Q: Which surface of the target does this nanobody cover?

A: A mostly helical face of a DUF6508 domain-containing protein from Paenibacillaceae, where acidic side chains lie among nonpolar ones.

Q: The target sequence is MKKYERLYEFIPYFETVSEEEVIRWSGSKKDAAGTLTFSYPIYDQQVLDFIKICSSTDLLDYHYLETIKLYGVSMEEGQEDTIRCADQRLVAAILTYYVRQERFCDGLWAIAIKNKVFLHLLNRLLELENKDN

The starting nanobody is QVQLQESGGGLVQAGGSLRLSCAASGYIDSILYMGWYRQAPGKEREFVAAITKSGRTFYADSVKGRFTISRDNAKNTVYLQMNSLKPEDTAVYYCAATALGRRLETYWGQGTQVTVSS

What are the comparisons based on?

A: Every structure and binding outcome is computed, not measured. Residues are numbered sequentially along each chain, without an antibody numbering scheme.

Q: In the binder's CDR3 loop, the Arg102 backbone hydrogen-bonds to target Asn130. Describe the predicted binding consequence of R102P.

A: Improvement. This variant becomes the running best. Proline keeps the same bond, so its ring may help by holding the loop in a suitable shape.

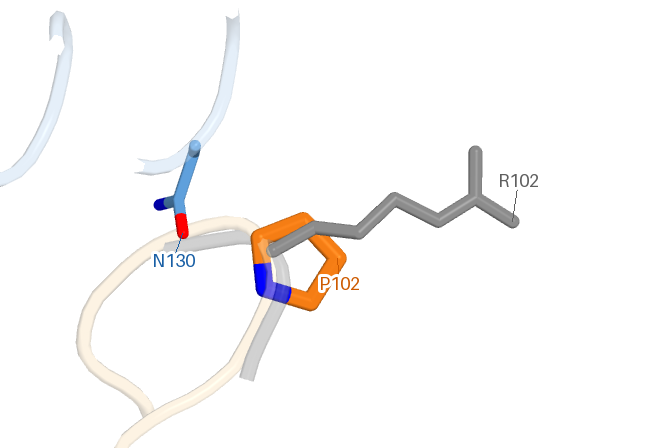
R102P beside target Asn130, with the old side chain gray, the new one orange and the target blue. These views use one predicted model apiece and draw its polar contacts as dashes; the discussion ignores those that don't recur across predictions.

Q: In CDR2, binder Lys53 forms a salt bridge with target Glu5, and its backbone bonds to Glu9. Is the K53R variant expected to bind less well than the running best?

A: No, comparable binding is predicted, and Lys53 stays. Arginine preserves the charge and both interactions; its added packing on Glu5 brings no evident benefit.

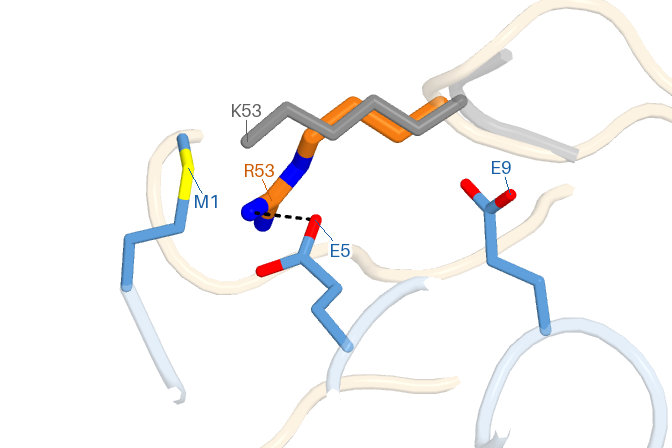
K53R with target Met1, Glu5 and Glu9.

Q: Binder Tyr33 rests on target Pro12, and binder Thr52 on Glu9. Binder Arg56 engages target Phe10, Gln46 and Asp49, while binder Pro102 bonds to Asn130. Would Y33N, T52F, R56M and P102G together be a gain or a loss?

A: A large predicted loss, with no reliable bound arrangement. Removing arginine's salt bridge to Asp49 may contribute, but the edits cannot be judged separately here.

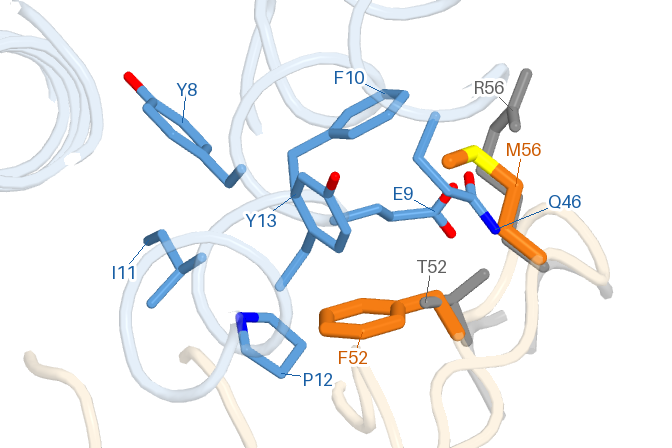
R56M and T52F laid onto the earlier pose, with target residues including Glu9, Phe10 and Gln46.

Q: Is the interaction likely to be reinforced by P102S, replacing the proline whose backbone bonds to target Asn130?

A: No, it is predicted to be undermined, so proline stays. Serine keeps that bond, and binder Leu100 gains packing on target Lys2. The decline fits the idea that proline's stiffness matters.

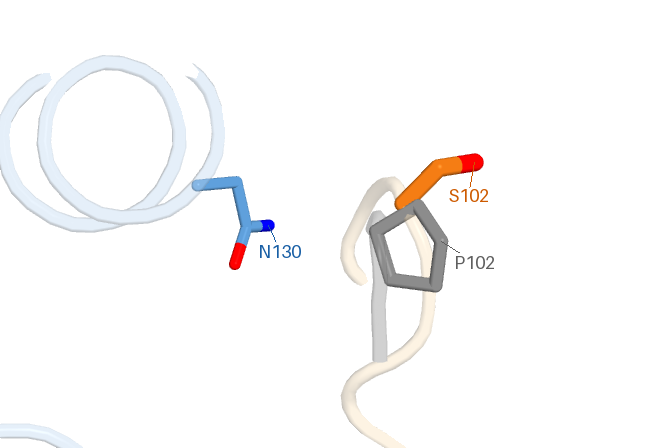
P102S beside target Asn130.

Q: Binder Thr52 lies against target Glu9. Estimate whether T52S, in CDR2, improves, impairs or maintains binding.

A: It is predicted to impair binding. Serine still touches Glu9 and adds a hydrogen bond, but binder Lys53 loses its backbone bond there. Binder Asp61 and Leu104 also lose packing on target Glu21 and Ile11, respectively. Threonine's branching methyl group may help seat the loop.

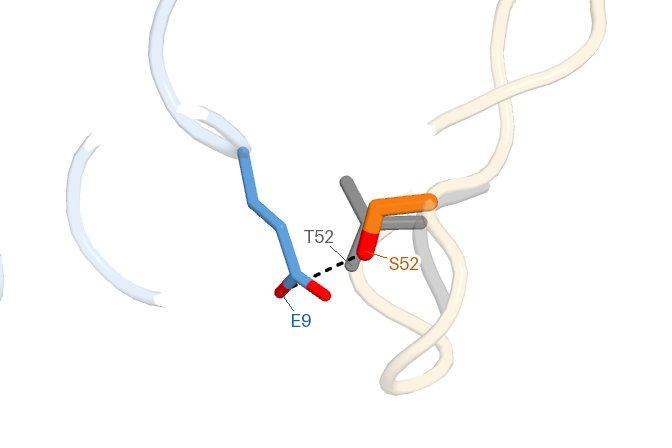
T52S beside target Glu9.

Q: Binder Leu32 touches target Glu5, Tyr8 and Glu9, and binder Ser54 bonds to Glu9. Binder Arg56 and Phe58 together cover target Phe10, Pro12, Tyr13, Gln46 and Asp49. What is predicted for L32K, S54I, R56N and F58S combined?

A: Decline, and a steep one. No convincing complex emerges. The variant alters nonpolar packing, hydrogen bonding and charge at once, so no single edit takes the blame.

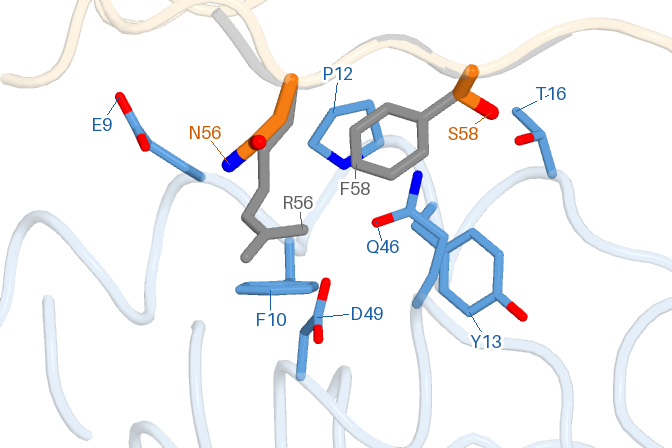
R56N and F58S laid onto the earlier pose, near target Phe10, Pro12, Tyr13, Gln46 and Asp49.

Q: R56I, F58Y, L100G and P102V alter that same CDR2 pair, plus the CDR3 leucine touching target Glu5 and Leu126 and the proline bonded to Asn130. Is this variant expected to bind less well than the running best?

A: Yes, far weaker binding is predicted, and the binder cannot be placed with confidence. Lost charge pairing and a looser CDR3 are plausible causes, though neither is isolated.

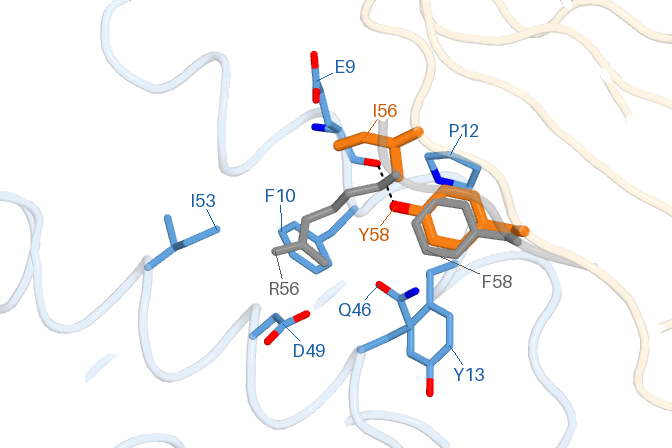
F58Y and R56I with target residues including Phe10, Tyr13, Gln46 and Asp49.

Q: In CDR1, binder Leu32 nestles against target Glu5, Tyr8 and Glu9. Would L32Q alone be a gain or a loss for binding?

A: A large predicted loss, leaving no dependable structure to inspect. Leucine probably suits the tyrosine ring and the glutamates' carbon stems better than a polar amide does.

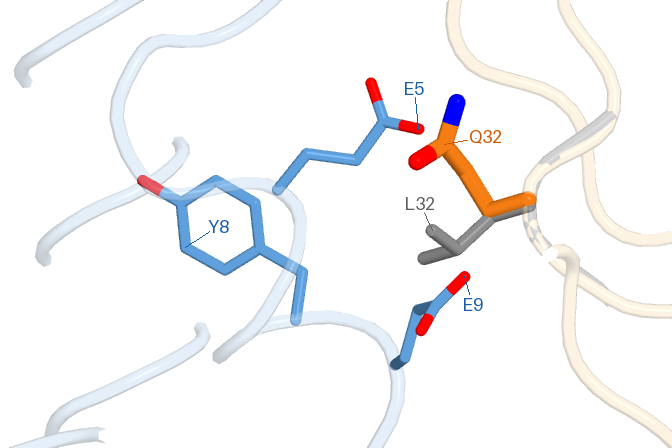
L32Q laid onto the earlier pose, with target Glu5, Tyr8 and Glu9.

Q: Binder Ala99, in CDR3, has no lasting contact with the target. Is the interaction likely to be reinforced by A99L?

A: Yes, the prediction is reinforcement, and A99L joins R102P in the running best. Leu99 makes no steady contact either, but neighbouring Leu100 gains packing on target Lys2 and Tyr8, while binder Asp61 loses its packing on Glu21. The larger side chain may act indirectly by shaping CDR3.

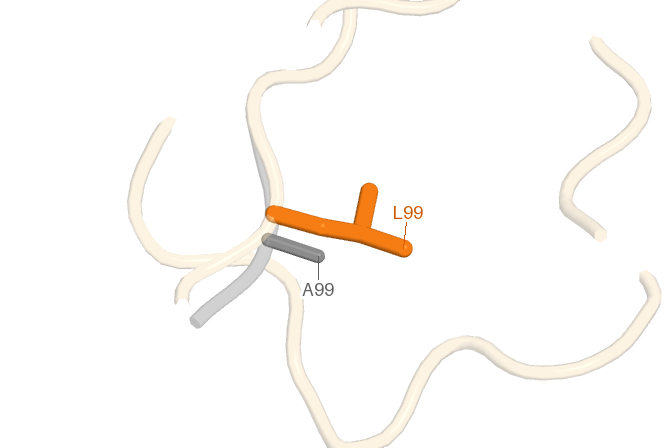
A99L, with no target residue close enough to be drawn.

Q: Binder Thr52 now both touches and hydrogen-bonds to target Glu9, and binder Lys53 holds Glu5 and Glu9. Binder Tyr59 grazes target Glu21, and binder Thr98 has no steady partner. Estimate the effect of T52V, K53R, Y59I and T98S together.

A: They are expected to improve binding, and all four carry forward. Val52 leans on Glu9 without the hydrogen bond, Arg53 adds packing on Glu5, and Ile59 and Ser98 remain peripheral. Binder Tyr33 gains a hydrogen bond to target Glu15 and binder Asp61 again packs against Glu21, while binder Leu100 leaves target Lys2, Glu5 and Tyr8. Valine may preserve a useful branched shape, but no edit can claim the credit, and K53R alone makes little difference in the earlier design.

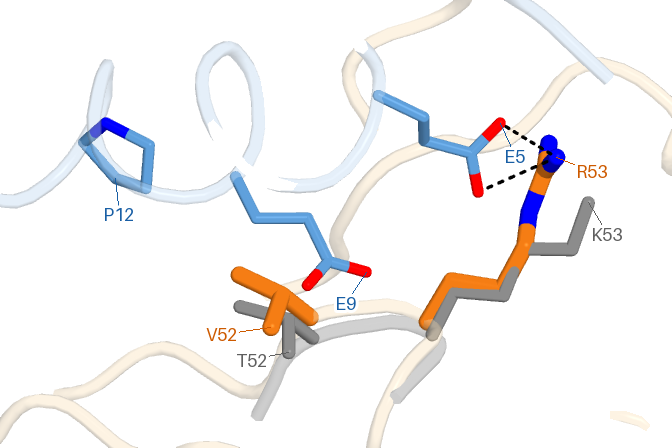
K53R and T52V with target Glu5, Glu9 and Pro12.

Q: In CDR1, binder Tyr33 now rests on target Pro12 and bonds to Glu15. Give a verdict on the predicted consequence of Y33R.

A: Decline. Arginine still touches Pro12 and bonds to target Gln46 and the Glu9 backbone, but the binder shifts. Its Tyr37 gains a bond to target Thr16, yet its Phe47, Arg53 and Arg56 lose contacts, and its Asp61 nears the like-charged target Asp44. Tyrosine, which stays, seems to support a better overall fit.

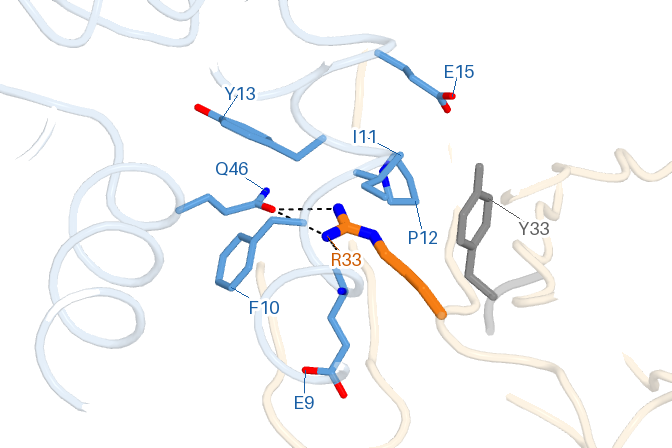
Y33R with target residues including Glu9, Pro12, Glu15 and Gln46.

Q: Binder Phe58, in CDR2, sits against target Phe10, Pro12, Tyr13 and Gln46. Is the F58W variant expected to bind less well?

A: Yes, much weaker binding is predicted. Tryptophan keeps Pro12 and Tyr13 and bonds to target Thr16, but gives up Phe10 and Gln46. Although binder Leu100 reaches target Lys2, binder Tyr33 and Leu104 lose their contacts with Glu15 and Leu126, respectively. The larger ring probably fits this site poorly.

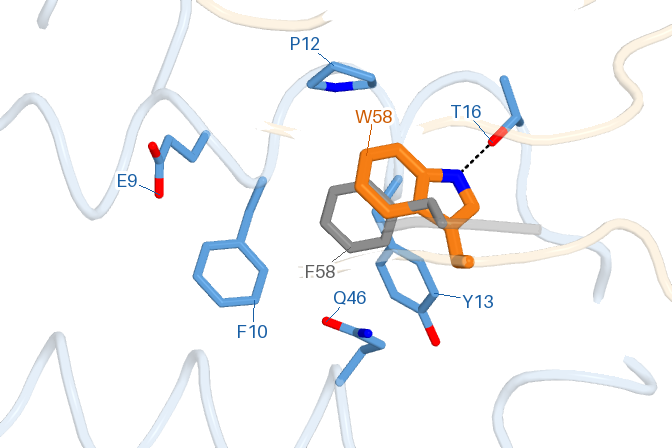
F58W with target residues including Phe10, Pro12, Tyr13, Thr16 and Gln46.

Q: Suppose F58W comes with L32P, S54Q and P102V. These replace the leucine on target Glu5, Tyr8 and Glu9, the serine bonded to Glu9, and a proline now just brushing Glu127 and Asn130. Gain or loss?

A: A large predicted loss, with no trustworthy placement of the binder. F58W is already damaging alone, and the others' contributions remain unresolved.

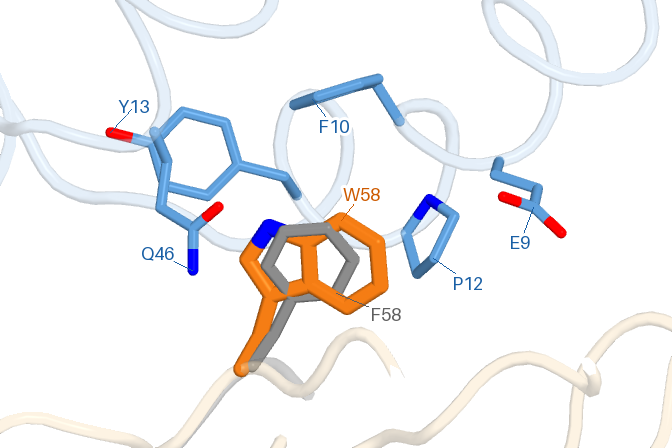
F58W laid onto the earlier pose, with target Glu9, Phe10, Pro12, Tyr13 and Gln46.

Q: With binder Pro102 only skimming target Glu127 and Asn130, is the interaction likely to be reinforced by P102L?

A: No, it is expected to be undermined, even though the leucine's backbone bonds to Asn130. As with serine, this suggests that proline contributes loop shape more than direct contact.

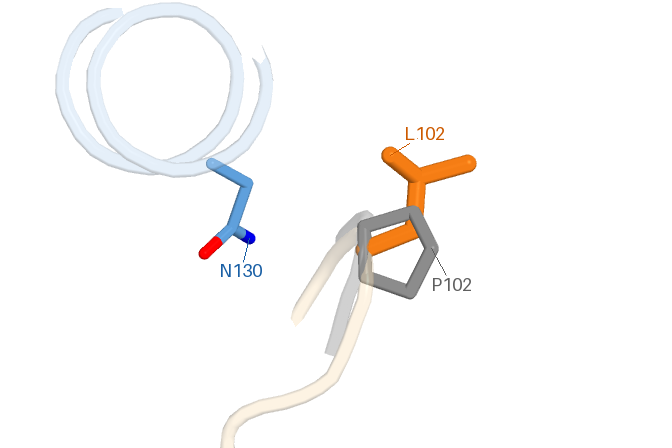
P102L beside target Asn130.

Q: Binder Arg56 lies against target Phe10, hydrogen-bonds to Gln46 and forms a salt bridge with Asp49. Estimate whether R56L improves, impairs or maintains binding.

A: It is predicted to impair binding severely, and no credible complex remains. Leucine can supply neither polar interaction, which suggests that this site depends on arginine's reach and charged tip.

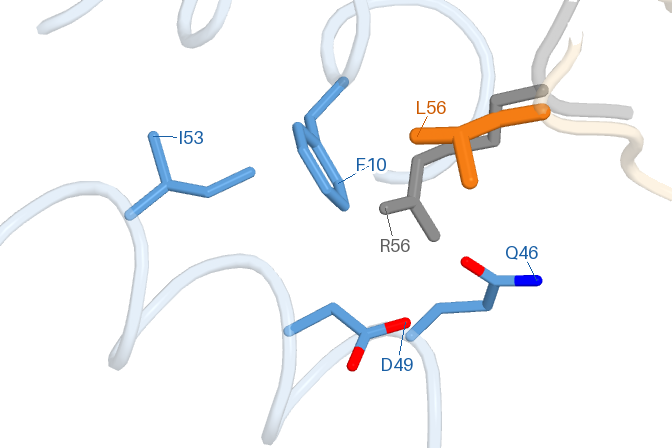
R56L with target Phe10, Gln46, Asp49 and Ile53.

Q: In CDR3, binder Gly101 bonds through its backbone to target Asn130. What verdict describes the predicted consequence of G101V?

A: Decline. The bond survives, so the contacts do not explain it. Glycine may permit a backbone turn that valine strains.

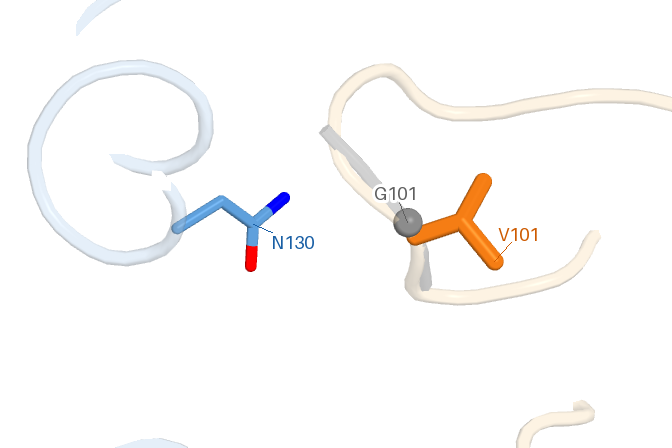
G101V beside target Asn130.

Q: Which design is best overall?

A: The one carrying T52V, K53R, Y59I, T98S, A99L and R102P. It is predicted to bind far better than the start, with a confidently modelled interface. Its sequence is QVQLQESGGGLVQAGGSLRLSCAASGYIDSILYMGWYRQAPGKEREFVAAIVRSGRTFIADSVKGRFTISRDNAKNTVYLQMNSLKPEDTAVYYCAASLLGPRLETYWGQGTQVTVSS

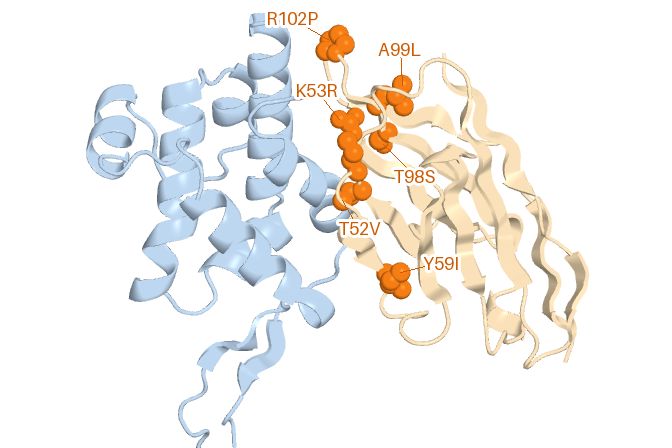
The whole final complex, with the target pale blue, the binder pale orange and side chains that differ from the start as orange spheres.

Q: What does this target want from a binder?

A: The predictions most strongly favor three binder side chains: nonpolar Leu32 against target Tyr8 and its neighbouring glutamates, positive Arg56 at target Asp49, and Phe58 fitted against target Pro12 and Tyr13. They also favor binder Tyr33 over arginine and a branched residue at 52 over serine, while either lysine or arginine at 53 pairs with target Glu5.

In CDR3, they favor Leu99, Gly101 and Pro102, apparently for the shape these give the loop that meets target Leu126 and Asn130. They argue against glutamine at 32, leucine at 56, tryptophan at 58 and replacing the glycine-proline pair. A new hydrogen bond is not enough to improve predicted binding when the surrounding fit suffers.